A tryptophan on a strand of the actinomycete enzyme 8-oxo-dGTP diphosphatase offers its broad ring to a 68-residue minibinder. The site around it mixes strand edges, hydrophobic patches and acidic loops. All structures here are computed rather than measured, so every effect on binding is a prediction.

Target: MRAGLVDRRWYPDVWDVPGGHVEEGEAPQESLVRELREELAITVPAPPGPPLHELRTAAFDMQIWLVERWTGTPVNAAPEEHDAVAWFGKADLGDLRLAHESLLSMLTAVLTG

Starting binder: MKEKYAFLRKRKNKKKRKRTKKERERERALIERGREGAKEARQSLLVAAFRAKGGLSKAEIWAELDAQ

In silico complex, binder last:
């Protein structure tokens, strides 16, 4: 089943995790530090690794990193890109429209411990 | 043992679909509950980094996962 075409249509009110494209000449950890400063106005040390998850396909390489330490208070520092930012506990994740079902699984696992 | 909370971001709604009052109230309640809960919680970030051929957006990368 190719359900991916549905995900390319406009979906209002979709929540996802911070981050974005790794720029040319940038390591993934450098991208995380830059994106967190740009999107959330926080400063983090480059995480030591490895990422929690890595997926490589013909179309993309994606890494998911866990960050548990930072300086500053996260805020919506990129309001032209995002309508809101917020904290959520495990019990409320199922009430959100997430960008993908795999995010629900990953977030639930992390928040369970 | 403190509960854990995650920080998420909401995609900008560029399609201009008008949300119902019920949808707005539900979201506001979830955000407020998260804000209050996070005060006494352990806080974590999951952060994505990706490289894509042909300039795929983050949304398109998530859609491509469904094709796997």
């Amino acid at each position: 089943m190719r359900a991916g075409l549905v995900d390319r249509r406009w979906y209002p009110d979709v929540w996802d995790v911070p981050g974005g494209h790794v720029e040319e000449g940038e390591a993934p950890q450098e991208s995380l530090v830059r994106e967190l400063r740009e999107e959330l106005a926080i400063t983090v040390p480059a995480p030591p690794g490895p990422p929690l998850h890595e997926l490589r396909t013909a179309a993309f390489d994606m890494q998911i990193w866990l960050v548990e330490r930072w300086t500053g208070t996260p805020v919506n520092a990129a309001p032209e890109e995002h309508d809101a930012v917020a904290w959520f506990g495990k019990a409320d994740l199922g009430d959100l429209r997430l960008a993908h079902e795999s995010l629900l699984s990953m977030l639930t696992a992390v928040l369970t411990g | 043992m403190k509960e854990k909370y995650a920080f998420l971001r909401k995609r900008k709604n560029k399609k201009k679909r008008k949300r119902t009052k019920k949808e707005r109230e539900r979201e506001r309640a979830l955000i407020e509950r998260g804000r209050e809960g996070a005060k006494e919680a352990r806080q974590s970030l999951l952060v994505a980094a990706f490289r894509a051929k042909g300039g795929l957006s983050k949304a398109e990368i998530w859609a491509e996962l469904d094709a796997q």

Changes are always made in the binder, and the residues they touch belong to the target.

## Step 1: Tyr5 and Arg26

Y5A+R26A replaces first-strand Tyr5, which lies against the target's Trp87, Phe88 and Gly89, and first-helix Arg26, which forms a salt bridge with Asp95. The variant is predicted to bind more loosely than the start. Ala5 only grazes the target and Ala26 has no stable partner, so either loss could be responsible.

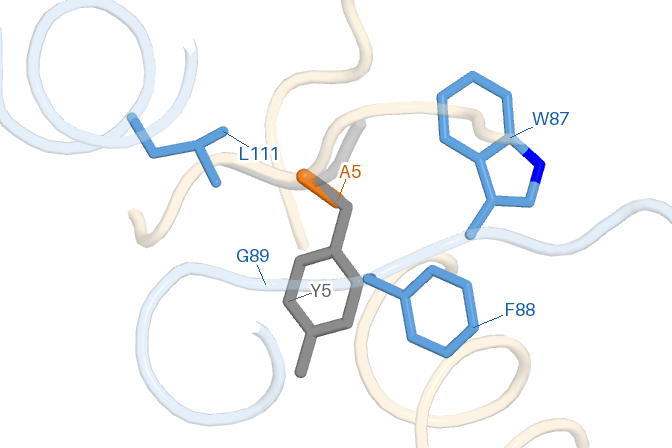
Y5A beside target Trp87, Phe88, Gly89 and Leu111, with the old side chain gray, the new one orange and target residues blue. Each close-up shows one of several predicted models, with close polar atoms joined by dashes; the text goes by what most predictions agree on, which may be fewer bonds.

## Step 2: Ile61 and Glu64

I61V+E64D shortens two second-helix residues that rest on the target's Phe60. With these changes, the start is outperformed in predicted binding, and they are kept. Both still touch Phe60, and Asp64 adds a hydrogen bond to Thr57. The shorter acid may sit better there, though Val61 could contribute too.

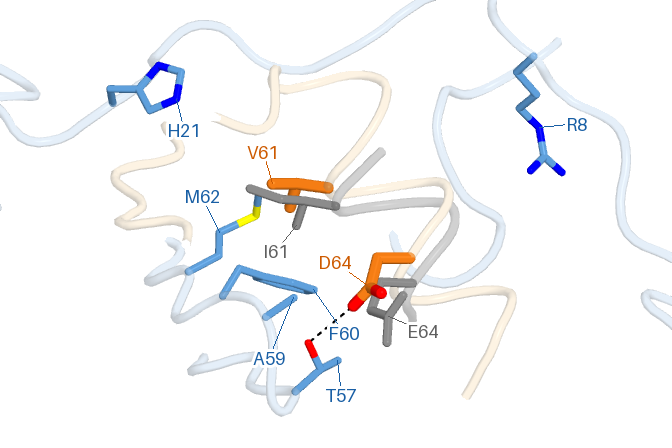
I61V+E64D near target Thr57 and Phe60.

## Step 3: Leu8 and Lys53

L8M+K53R alters first-strand Leu8, nestled against the target's Trp15, Val17, Phe88 and Leu107, and loop residue Lys53, which hydrogen-bonds to the backbone of Ala58 and Ala59. The modelled hold on the target stays about level, and the pair is not adopted. Both replacements keep those contacts, suggesting that similar chemistry suffices.

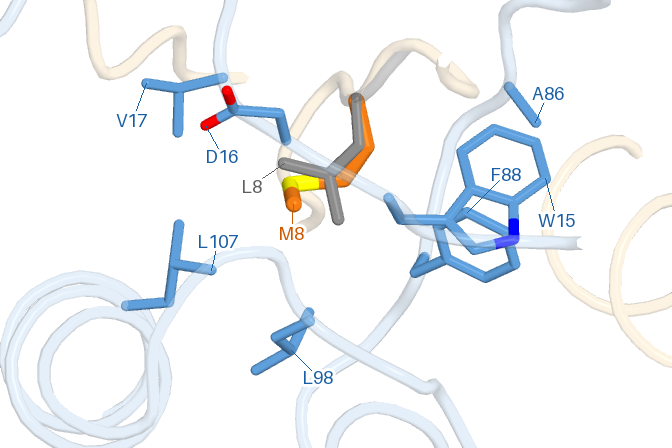
L8M among target Trp15, Val17, Phe88 and Leu107.

## Step 4: Leu30 and Ala52

L30Y+A52D changes first-helix Leu30, lying against the target's Asp92 and Asp95, and second-strand Ala52, which brushes Ala59 and Phe60. Computed binding strength shrinks sharply. Tyr30 trades its packing for a hydrogen bond to the Asp95 backbone, and Asp52 bonds to His21. These bonds may not repay the lost packing or the cost of stripping water from an acid.

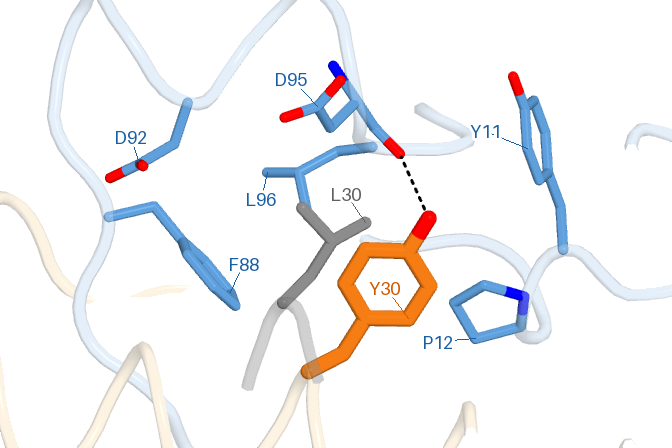
L30Y near target Asp92 and Asp95.

## Step 5: Tyr5 and Asp66

Y5F+D66E removes the hydroxyl from Tyr5, beside the target's Trp87, and lengthens second-helix Asp66, which pairs with Arg8 and hydrogen-bonds to His100. Predicted affinity decreases relative to the best design so far. Phe5 leaves Trp87 for Leu111, while Glu66 keeps His100 but loses Arg8. Even conservative changes can apparently upset a fit.

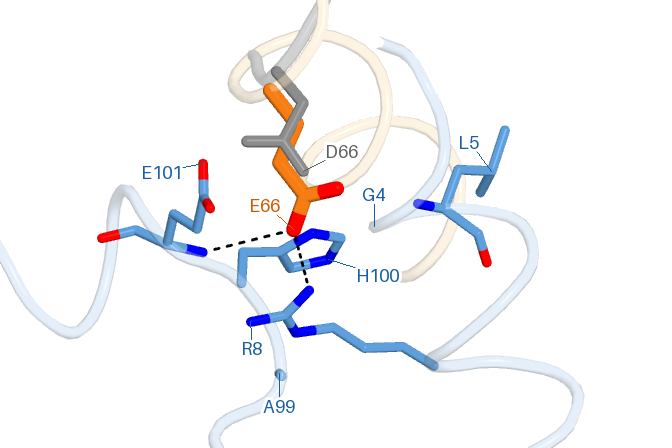
D66E near target Arg8 and His100.

## Step 6: Leu46 and Lys58

L46A+K58R involves second-strand Leu46, packed against the target's Ile64, Leu66, Met106, Leu107 and Val110, and second-helix Lys58, which pairs with Asp16 and bonds to the backbone of Val17 and Gly19. This variant is predicted to bind more loosely than the best design so far. Arg58 preserves the polar bonds, but Ala46 scarcely reaches its neighbors, making the vacated hydrophobic patch the likelier cause.

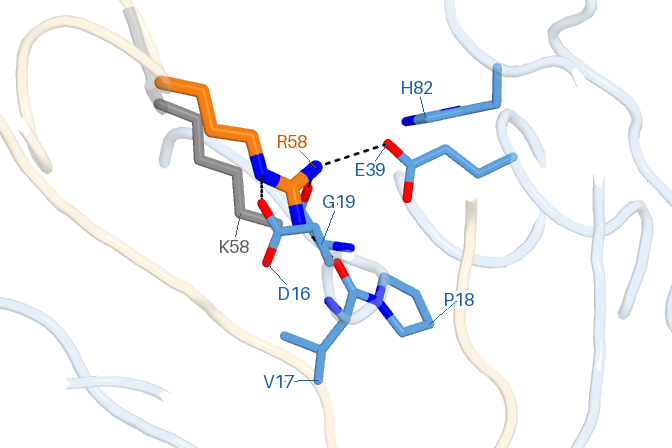
K58R beside target Asp16, Val17 and Gly19.

## Step 7: Leu46 and Phe50

L46F+F50I enlarges Leu46 in that same patch and replaces second-strand Phe50, which covers the target's Gly20, His21 and Met62 and forms backbone bonds with Gly20 and Val22. If these go ahead, the best design so far is expected to remain the better binder. Both new residues make only glancing contact, and the backbone bonds at position 50 disappear. Shape seems to matter as well as hydrophobicity.

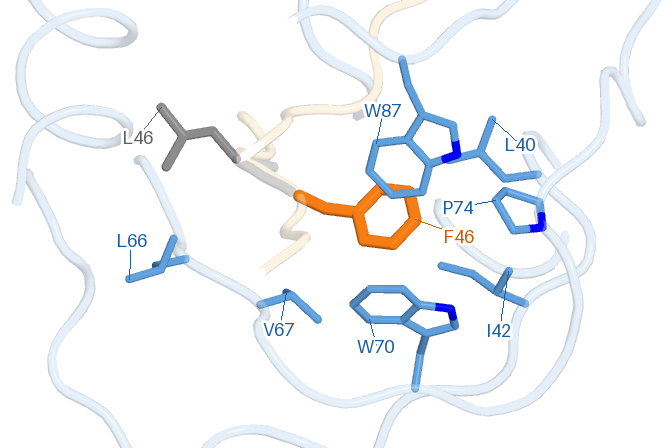
L46F with target Leu66, Val67, Trp70 and Trp87.

## Step 8: Glu27 and Lys58

E27R+K58R reverses first-helix Glu27, which sits close to the target's like-charged Asp13, and again replaces Lys58 at Asp16. With both present, the predicted hold loosens greatly. Arg27 gains salt bridges to Asp7 and Asp83, while Arg58 keeps its polar bonds but approaches the target's Arg8. That repulsion may contribute, but the contacts hardly explain so large a drop.

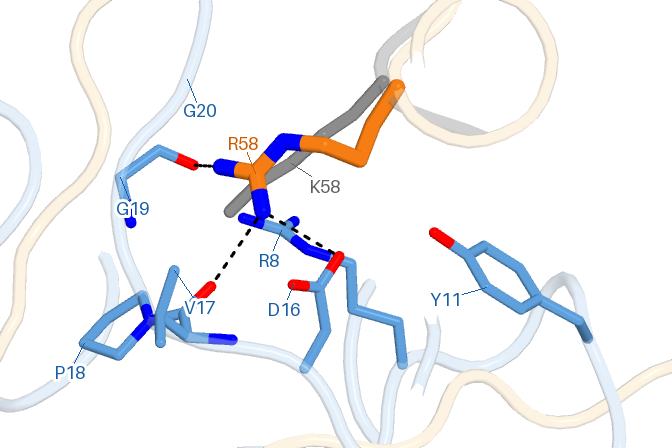
K58R near target Arg8, Asp16, Val17 and Gly19.

## Step 9: Lys12 and Asn13

K12Y+N13Q changes two loop residues: Lys12 lies along the target's Glu80 and Glu81 and pairs with Asp83, while Asn13 skims Pro12 and Asp83. Predicted binding strength persists, and the pair is set aside. Tyr12 loses the salt bridge but keeps the backbone bond to Glu81, and Gln13 touches Pro12 and bonds to Asp83. Losses and gains may cancel.

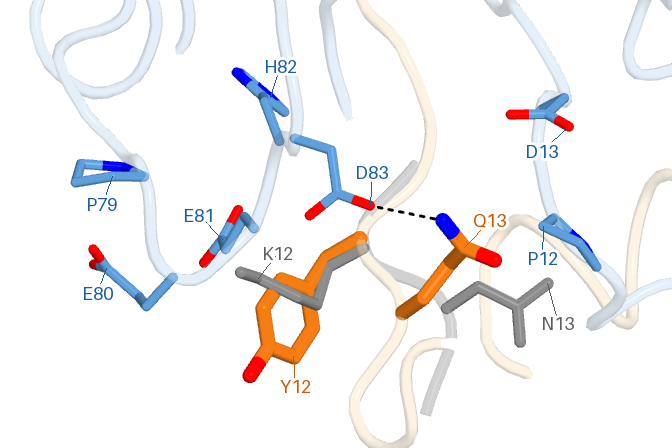
K12Y+N13Q near target Pro12, Glu80, Glu81 and Asp83.

## Step 10: Ser44 and Ala59

S44V+A59E replaces second-strand Ser44, hydrogen-bonded to the target's Glu68, and second-helix Ala59, which touches the target's Arg9. Computed affinity increases over the best design so far, and both changes are carried forward. Val44 lightly touches Leu66, Trp70, Val110 and their neighbors, and Glu59 barely meets Arg9. Valine's preference for strands or a loose charge attraction could help, but the contacts offer no firm explanation.

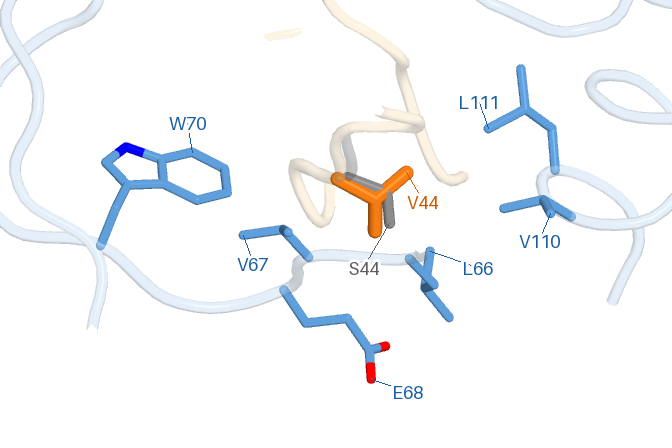
S44V near target Leu66, Glu68, Trp70 and Val110.

## Step 11: Ala38 and Arg51

A38K+R51L alters first-helix Ala38, against the target's Trp87, and second-strand Arg51, which touches Val22 and bonds to the backbone of Glu26 and Asp61. Modelled binding is looser than in the best design so far. Lys38 still meets Trp87, and Leu51 keeps Val22 and Asp61 but cannot bond to Glu26. That missing link, or a charge crowded against Trp87, may be the cost.

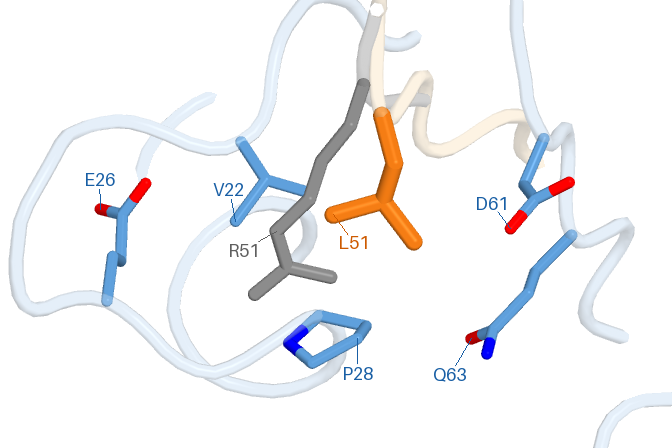
R51L near target Val22, Glu26 and Asp61.

## Step 12: Tyr5 and Lys10

Y5D+K10E puts acids in place of Tyr5, on the target's Trp87, and first-strand Lys10, which pairs with Asp13 and forms backbone bonds with Asp83 and Ala84. In the predictions, the best design so far stays the better binder. Neither acid holds a lasting contact, and the binder's Lys4 and Ala6 also let go. Negative charge plausibly suits neither the aromatic surface nor the acidic one.

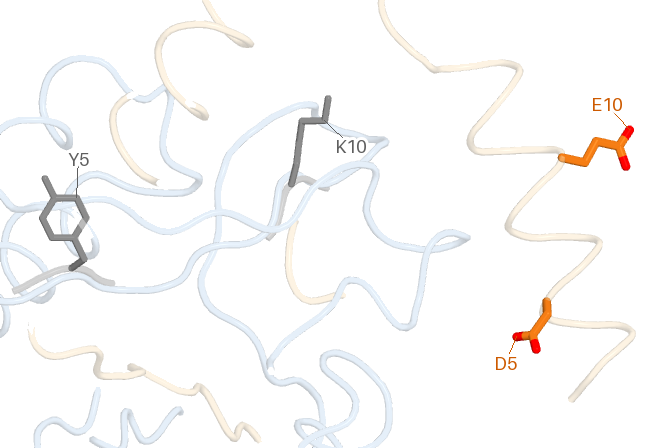
Y5D+K10E, with the old binder overlaid on the new pose and no target residue near enough to draw.

## Step 13: Arg19 and Gln43

R19M+Q43T changes loop residue Arg19, salt-bridged to the target's Asp13, and second-strand Gln43, which rests on Trp70 and Trp87. With this pair present, the modelled hold tightens, and it is kept. Met19 packs against Pro12 and Asp13, Thr43 retains both tryptophans, and the binder's Lys16 settles along target residues Arg9 to Tyr11. The extra loop packing, or threonine's preference for strands, may outweigh the lost salt bridge.

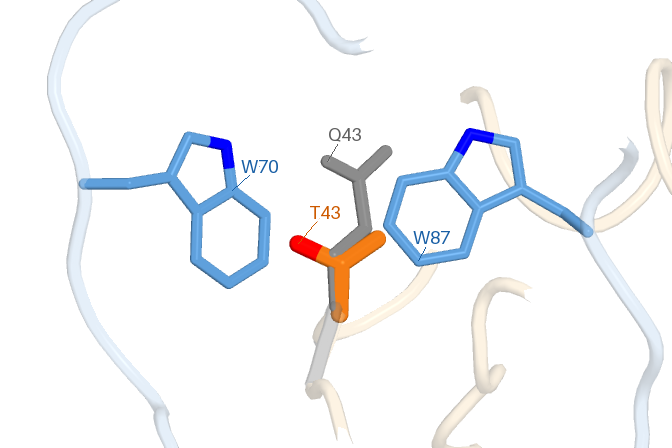
Q43T beside target Trp70 and Trp87.

## Step 14: Arg33 and Leu65

R33H+L65F replaces first-helix Arg33, paired with the target's Asp92, and second-helix Leu65, against Phe60 and His100. For this variant, expected binding strength falls. His33 offers Asp92 only a hydrogen bond, and Phe65 moves to Leu55, Met62, Ser102 and Met106. The weaker charge pairing or a helix displaced by the ring could be responsible.

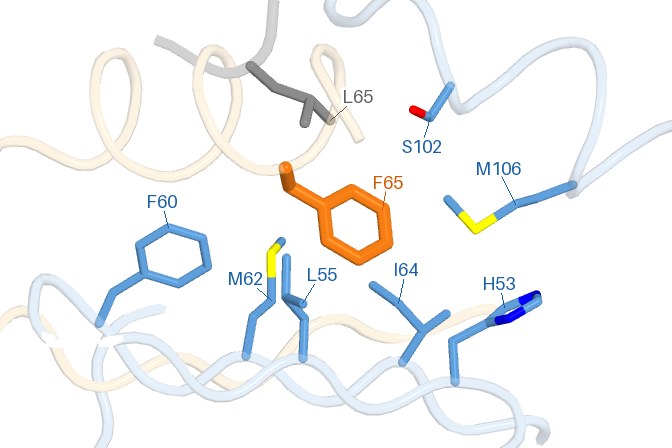
L65F near target Leu55, Met62, Ser102 and Met106, with the old binder overlaid on the new pose.

## Step 15: Tyr5 and Phe50

Y5A+F50L removes two rings, Tyr5 from the target's Trp87, Phe88 and Gly89, and Phe50 from Gly20, His21 and Met62. Predicted affinity drops far below the best design so far. Ala5 keeps only Trp87. Leu50 retains its backbone bonds and reaches Phe60, but no longer covers Gly20. Flat rings probably fit these glycine-containing surfaces better.

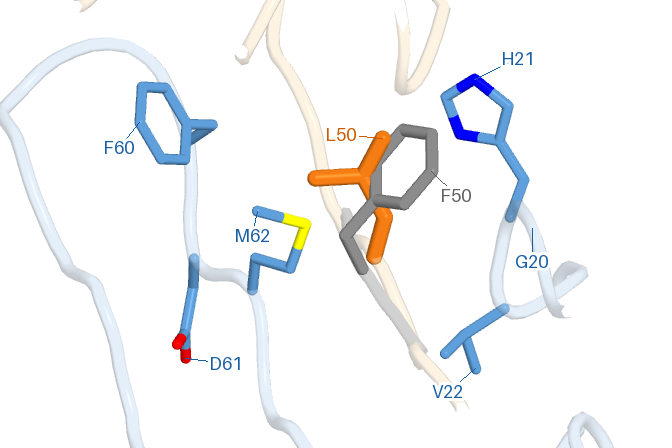
F50L near target Gly20, His21, Phe60 and Met62.

## Step 16: Phe7 and Ala52

F7D+A52G changes first-strand Phe7, set among the target's Leu40, Pro74, Val85, Ala86 and Trp87, and Ala52, lightly touching Ala59 and Phe60. The variant is expected to be much looser than the best design so far. Asp7 finds no stable contact, the binder's Tyr5 leaves Trp87, and Gly52 stays marginal. A charge likely cannot replace a ring in this hydrophobic pocket, though glycine may also loosen the strand.

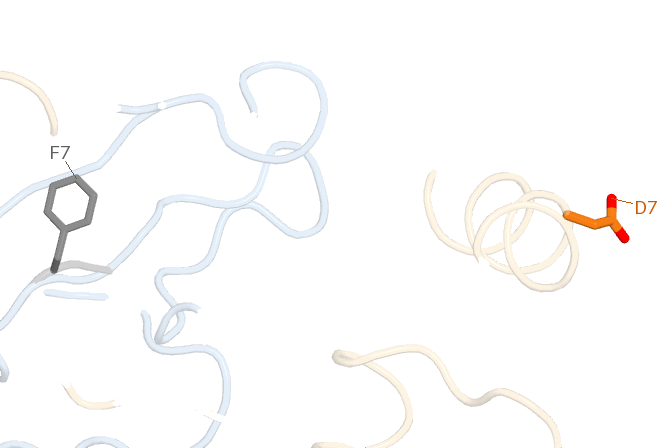
F7D, with the old binder overlaid on the new pose and no target residue near enough to draw.

## What the target wants

The best design overall comes from step 13 and carries R19M+Q43T+S44V+A59E+I61V+E64D. It is predicted to bind far better than the start, with a confidently modelled interface.

Final binder: MKEKYAFLRKRKNKKKRKMTKKERERERALIERGREGAKEARTVLLVAAFRAKGGLSKEEVWADLDAQ

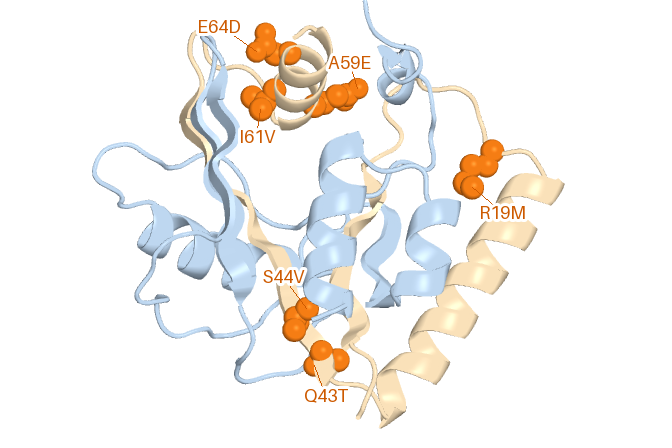
The final complex, with the target pale blue, the binder pale orange and side chains differing from the start as orange spheres.

Because changes come in pairs, individual preferences remain inferences. The predictions favor two binder strands that pair with the target's backbone and fit its hydrophobic patches closely. That means Tyr5 and Phe7 around the target's Trp87, leucine or methionine at binder position 8, Leu46 against the target's Leu66 and Leu107, and Phe50 over its Gly20.

Around this core, they favor keeping the binder's Lys10 and Lys58 near the target's Asp13 and Asp16, Arg33 at its Asp92, and Arg51 at its Glu26 backbone. The gains come with compact binder residues (Thr43, Val44, Val61 and Asp64), plus Met19 and Glu59, while positions 12, 13 and 53 appear tolerant.

The predictions argue against acids at binder positions 5, 7 and 10, against shrinking the rings, and against resizing Leu46 or Leu65. Replacing Ala52 or Lys58 also calls for caution, since every such variant is predicted to bind more weakly.